The target is riboflavin synthase: MFTGIIEELGEVLAVEILSDAARFTIRGPVVTADATHGASIAVNGVCLTVTDPTGADTLAEGRFTADVMAESLSRSSLGDLAPGDRVNLERPMSAAGRFGGHIVQGHVDGTGTVLARSPSEHWEVVSIGLPARLARYVVEKGSITVDGISLTVASVSDAAAAGESAFTVSLIPATLAQTTLGIKRPGARVNLEVDVIAKYTERLLAGPARIADPEGAAPEGSDPEGSDPEGAALAAASAGAAR

The starting nanobody, numbered sequentially along its chain, is: QVQLVESGGGLVQAGDSLRLSCAASGRTSQVANMAWFRQAPGKEREFVAAINLLGGDTYYADSVRGRFTISKDNAKNTVNLRMNSLKSEDTAIYYCAADLRFNIPHLDEPEEYNYWGQGTQVTVSS

Predicted structure:
Amino acid sequence: MFTGIIEELGEVLAVEILSDAARFTIRGPVVTADATHGASIAVNGVCLTVTDPTGADTLAEGRFTADVMAESLSRSSLGDLAPGDRVNLERPMSAAGRFGGHIVQGHVDGTGTVLARSPSEHWEVVSIGLPARLARYVVEKGSITVDGISLTVASVSDAAAAGESAFTVSLIPATLAQTTLGIKRPGARVNLEVDVIAKYTERLLAGPARIADPEGAAPEGSDPEGSDPEGAALAAASAGAAR
Amino acid sequence: QVQLVESGGGLVQAGDSLRLSCAASGRTSQVANMAWFRQAPGKEREFVAAINLLGGDTYYADSVRGRFTISKDNAKNTVNLRMNSLKSEDTAIYYCAADLRFNIPHLDEPEEYNYWGQGTQVTVSS
Repeated sequence: MFTGIIEELGEVLAVEILSDAARFTIRGPVVTADATHGASIAVNGVCLTVTDPTGADTLAEGRFTADVMAESLSRSSLGDLAPGDRVNLERPMSAAGRFGGHIVQGHVDGTGTVLARSPSEHWEVVSIGLPARLARYVVEKGSITVDGISLTVASVSDAAAAGESAFTVSLIPATLAQTTLGIKRPGARVNLEVDVIAKYTERLLAGPARIADPEGAAPEGSDPEGSDPEGAALAAASAGAAR
Repeated sequence: QVQLVESGGGLVQAGDSLRLSCAASGRTSQVANMAWFRQAPGKEREFVAAINLLGGDTYYADSVRGRFTISKDNAKNTVNLRMNSLKSEDTAIYYCAADLRFNIPHLDEPEEYNYWGQGTQVTVSS
């Protein structure tokens, strides 16, 4: 569990192609200071497991390795990375910690593309392309995670001709100086994680609200044959079915 | 640093087959994508085929689809291009290219690849 407050702008040192994964070696002396084998570190908002496959003391040298499967590479901007690229790093929130941002799982929902940047005197507005399937979860003044950064949505616009929505965020100088969003230019991909509360709310509101048991020869049109009647078992908790 | 060396070019007749090989050396464990491009006299370099070395996915230009096959040989750190049913239009210098990124936005654009071989000549006579 993460907060989306970036602790460090790290660097990719190597990406090794294994038989079933890519192995990333990443410099991050801040996030590795208390890391152990099997710890989690978010890299551009993707929760990765720290490994030490060589037995070398890479953690003491301020580096870590993590293995990323091909599917995770293709579904995130981690597959865009090469040696020398910079990455946002965050450790998991401690049990005594505060939410500086919002609840971030480190589970990327998709990628967006930086569309435009509009600098002003004290901040910069960045417009990001938003896949249509994620647009329903993104609202003005809501939270979104971009490359692991907890940000407030400034505006949302409906799809361009290609069916892609967009949203804007306003970045202060600290975010620009300390994260990948100060480096990435129009055309670059970013990892997106929507607010998980929106996804749970949608799933719970769409759940079946079935209470009645059918008698005898129920009409064909009353419940489609392909529908699962699992809601009927929850009749005693019918108010909770809106869960 | 990645070094690429093509081999297998030569003179063949239309309808023949030919197999090109690209041997990679240096930091080969970090190469995620390899491709073949070709350049005919007086023309710009054009995409032929690409392969992703982790997932094994392959991609082809329309002009060669169904005739050419790109494959990898992990034991030899090589990528091969089998060219069947060759035509005079296939006459070109064939270049091997490589890149370290897993995701390449435009696999058919030469500017996306950071490493290149010297090329091998393929000549198809009628």

Every structure and binding effect described here is a computed prediction, not a measurement.

What happens when the first step makes the change Q30V in the binder's CDR1? The variant ranks far lower, and the starting sequence remains the working design. Gln30 lies against the target's Ala14, Val15 and Glu16, whereas the valine version cannot be placed with confidence. A short, branched side chain may lack the reach to follow this strand.

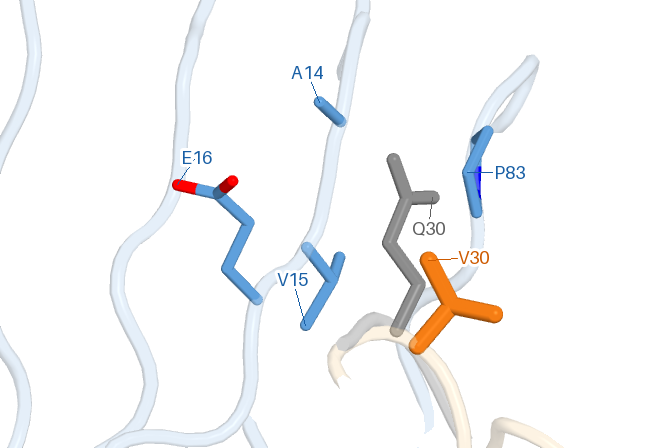
Q30V is shown beside target Ala14, Val15, Glu16 and Pro83, with the old side chain gray, the new one orange and target residues blue. Each close-up shows one of several predicted models, with close polar atoms joined by dashes; only those that persist from model to model count as bonds in the text.

How does M34V+G55V fare? It ranks higher and becomes the working design. Binder position 34, in CDR1, has no lasting contact as either methionine or valine. In CDR2, Val55 just grazes the target's Ala70, where Gly55 had no steady partner, while the binder's Phe102 loses its contact with that alanine. These shifts do not explain the predicted gain, and neither change can be credited alone.

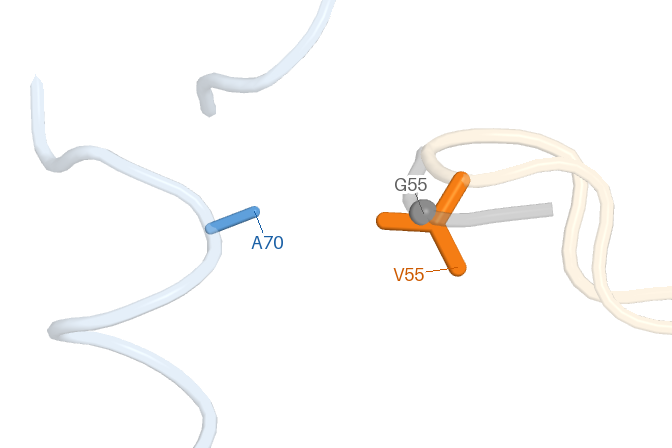
G55V is shown with target Ala70.

Does I104L, in CDR3, make a difference? It brings a large predicted loss and is dropped. Neither isoleucine nor leucine holds a contact with the target here, although the binder's Gln30 loses touch with target Glu16. Moving the side chain's branch point might alter how this version of the loop settles, but the contacts leave the size of the loss unexplained.

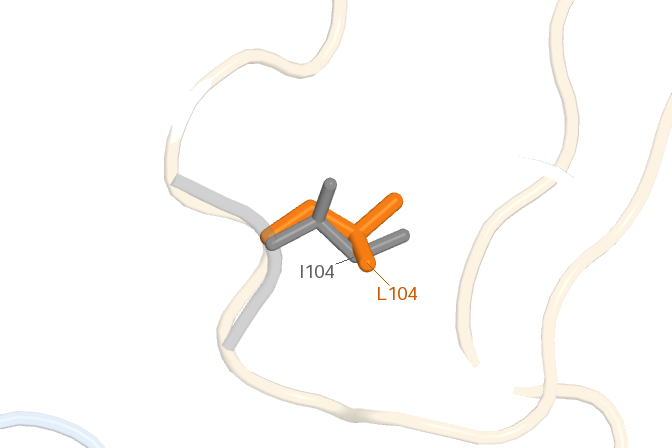
I104L is shown with no target residue near enough to draw.

What about D99G, also in CDR3? This variant is superior by the score, so the change is carried forward. Position 99 has no steady contact before or after, but the binder's nearby Arg101 gains a salt bridge to target Asp85, a hydrogen bond to the backbone of Asp80 and contact with Ala82. Meanwhile, binder Gln30 eases away from target Val15 and Glu16. Glycine's flexibility, or the removal of a negative charge near the arginine, may free Arg101 to engage.

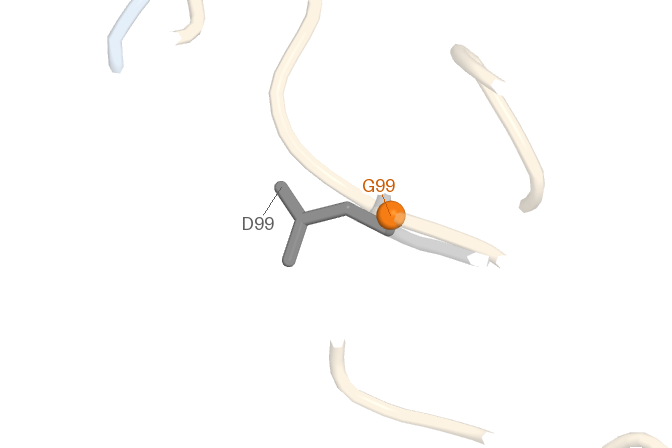
D99G is shown without target residues, as none is close enough.

How does the design respond to R101S? It is predicted to bind far more weakly, and Arg101 stays. The arginine reaches the target's Asp80, Ala82 and Asp85, while the serine variant yields no reliable binding arrangement. Serine is short and neutral, so it probably cannot replace a long, positive side chain on this acidic patch.

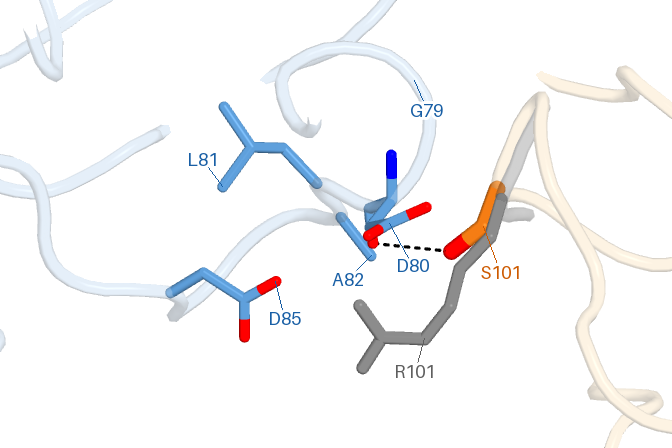
R101S is shown with target Asp80, Ala82, Asp85 and their neighbors.

Where does S29Y+N103K land? Far lower in the ranking, so neither change is kept. In the working design, binder Ser29 forms a backbone hydrogen bond with target Ile17, and binder Asn103 hydrogen bonds to Asp80 and the backbones of Leu73 and Gly79. The variant's placement is uncertain. Lysine might seem a natural partner for Asp80, but it lacks asparagine's compact amide, which can both donate and accept hydrogen bonds. The bulky tyrosine could equally be responsible.

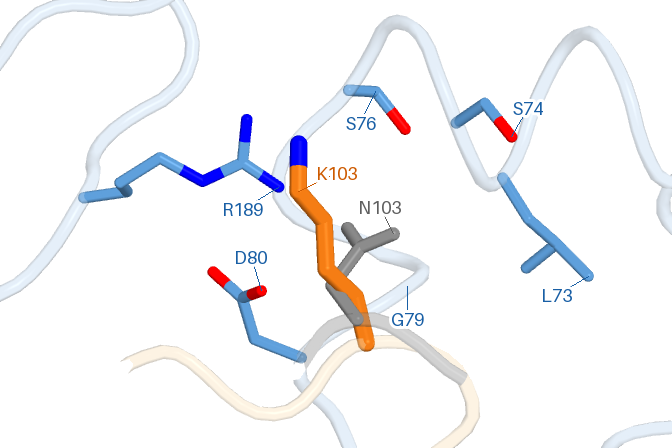
N103K is shown among target residues including Leu73, Gly79 and Asp80.

What comes of L54V+R101S? The pair is far inferior by the score and is set aside. In CDR2, Val54 keeps leucine's contacts with target Ile17, Asp20 and Ala21 but loses Ala70, which binder Phe102 picks up. Ser101 still hydrogen bonds to the target's Asp80 backbone but gives up Ala82 and the Asp85 salt bridge. Since R101S alone already causes a large predicted loss, the effect of shortening Leu54 remains unclear.

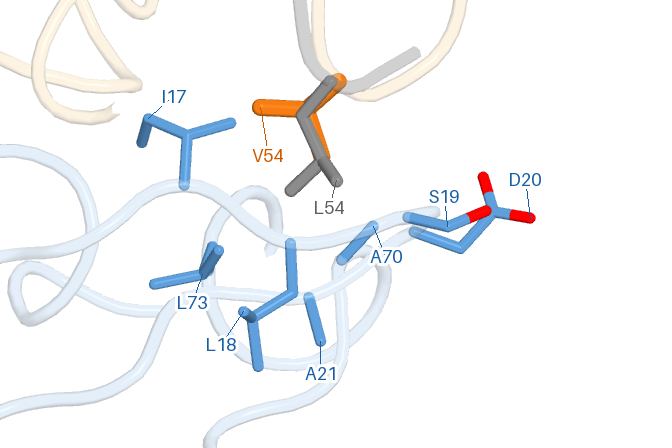
L54V is shown with target residues including Ile17, Asp20, Ala21 and Ala70.

What does I104L do now that Gly99 is in place? The ranking is about unchanged, and the working design keeps Ile104. Again, neither side chain has a steady partner on the target. The same change was costly alongside Asp99, which suggests that its effect depends on the rest of the loop.

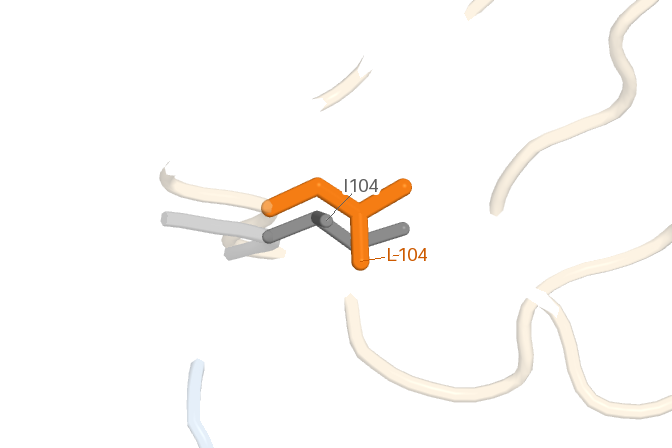
I104L is shown, again with no target residue within drawing range.

How does V55Y+R101H compare? It ranks far lower and is discarded. The binder's Val55 only brushes target Ala70, while Arg101 bridges to Asp85, and no dependable model of the complex emerges once both are replaced. Histidine is shorter than arginine and mostly uncharged at neutral pH, so a lost salt bridge would fit the serine results. Crowding by Tyr55 may also contribute.

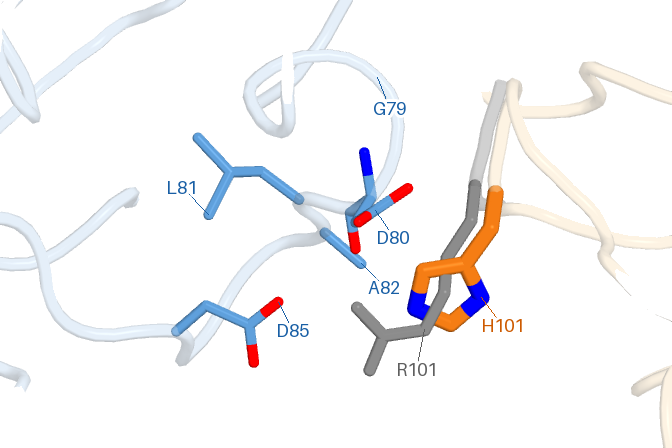
R101H is shown beside target residues including Asp80, Ala82 and Asp85.

What is the effect of V31P+L54W? A large predicted loss, leaving the working design as it is. Binder Val31 lightly touches target Ile17, and Leu54 nestles among Ile17, Asp20, Ala21 and Ala70. The variant cannot be positioned reliably. Tryptophan may be too big for that space, or proline may distort CDR1, and this step cannot separate the two.

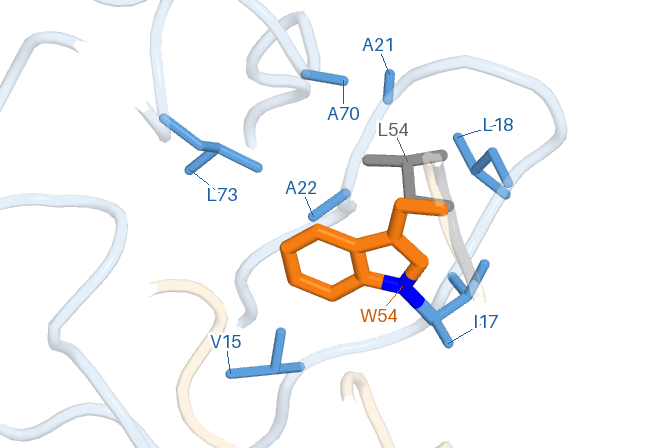
L54W is shown with target residues including Ile17, Ala21, Ala70 and Leu73.

And A32F+N114D? This variant is predicted to bind more tightly, and both changes join the working design. The binder's Ala32 reaches only target Ile17, whereas Phe32 spreads across Val15, Glu16, Ile17 and Ala22. Position 114, in CDR3, has no lasting contact either way. An aromatic ring covering this largely nonpolar strand surface is a plausible cause, though an indirect effect of Asp114 cannot be excluded.

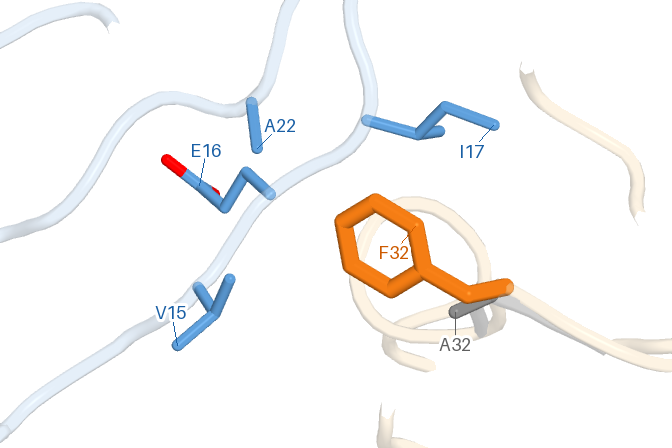
A32F is shown with target Val15, Glu16, Ile17 and Ala22.

What follows from F32L+L107P? The result is roughly level with the working design, which is retained. Leu32 keeps only target Ile17 from the ring's contacts, position 107 in CDR3 has no steady contact as leucine or proline, and binder Leu100 gains contact with target Pro83. The ring's wider footprint therefore seems dispensable here, perhaps because leucine supplies enough nonpolar bulk or because CDR3 compensates.

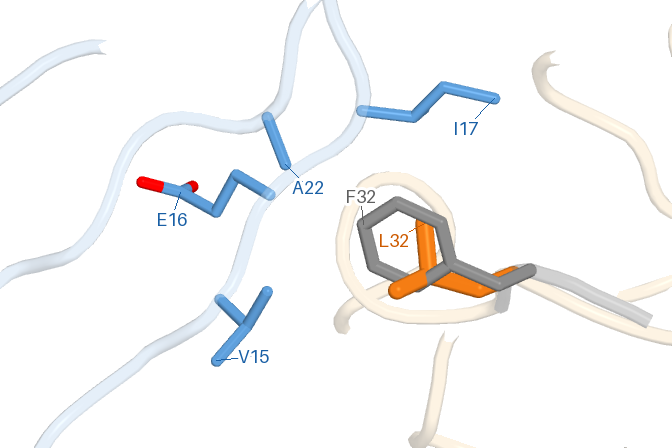
F32L is shown against target Val15, Glu16, Ile17 and Ala22.

How does Q30L+F102L turn out? By the score it is far inferior, and it is not adopted. Binder Gln30 by now only skims target Val15 and Pro83, but Phe102 rests against Leu73, Ser74 and Gly79 and shares a backbone hydrogen bond with Gly79. The variant has no trustworthy placement. Losing the flat ring may be the cause, although the earlier result for Q30V keeps position 30 under suspicion too.

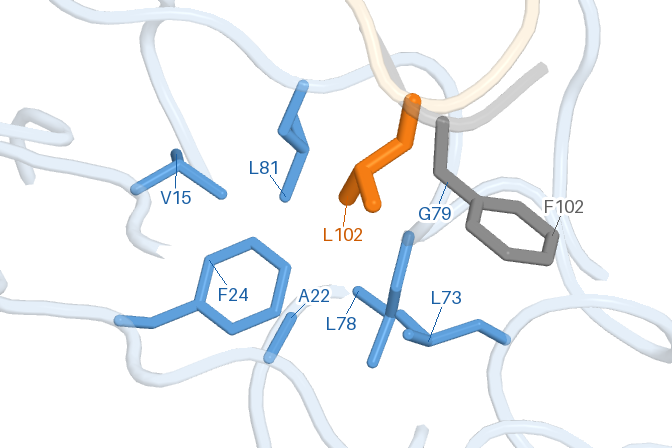
F102L is shown among target residues including Phe24, Leu73, Gly79 and Leu81.

What does F102N do on its own? Predicted binding is much weaker, so Phe102 stays. With a small polar amide replacing the ring that meets target Leu73, Ser74 and Gly79, the binder finds no convincing position. This step isolates the residue and suggests that the site favors a large hydrophobic side chain.

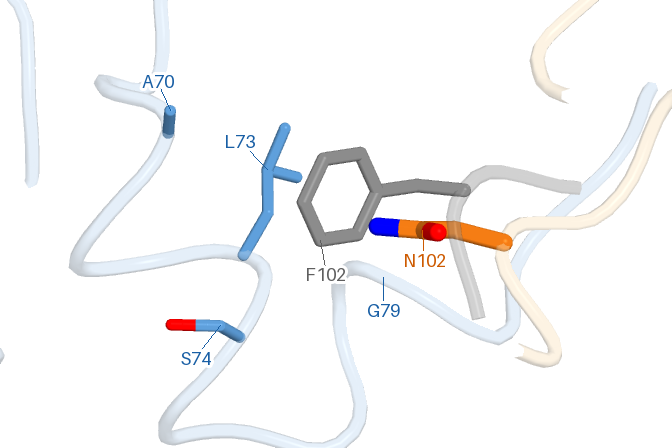
F102N is laid onto the earlier design's pose, with target Ala70, Leu73, Ser74 and Gly79.

The best design overall carries A32F+M34V+G55V+D99G+N114D, ranks far higher than the start and has a confidently predicted interface: QVQLVESGGGLVQAGDSLRLSCAASGRTSQVFNVAWFRQAPGKEREFVAAINLLVGDTYYADSVRGRFTISKDNAKNTVNLRMNSLKSEDTAIYYCAAGLRFNIPHLDEPEEYDYWGQGTQVTVSS

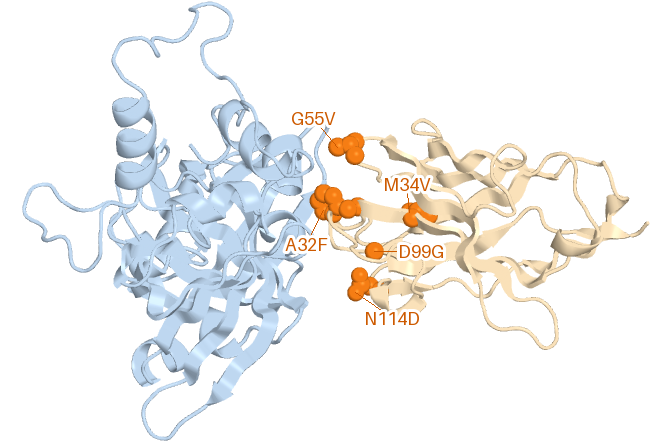
The whole final complex is shown with the target pale blue, the binder pale orange and side chains that differ from the start as orange spheres.

For this target, the predictions favor a CDR3 that combines charge, nonpolar bulk and hydrogen bonding. Arg101 supplies a long, positive side chain for the target's Asp80 and Asp85, Phe102 sets a ring against Leu73, Ser74 and Gly79, and Asn103 offers a compact polar group nearby. Glycine is preferred to aspartate at binder position 99, apparently by helping the arginine engage.

Around the target's Ile17, the favored design uses a backbone hydrogen bond from Ser29, which also bonds to target Glu16, plus a sizable hydrophobic residue at 32 and leucine at 54. The predictions argue most directly against small polar residues at 101 and 102 and, in the starting design, valine at 30. Tyr29, Pro31, Trp54, Tyr55, His101, Leu102 and Lys103 also deserve caution in the binder, though each appears only in a paired change.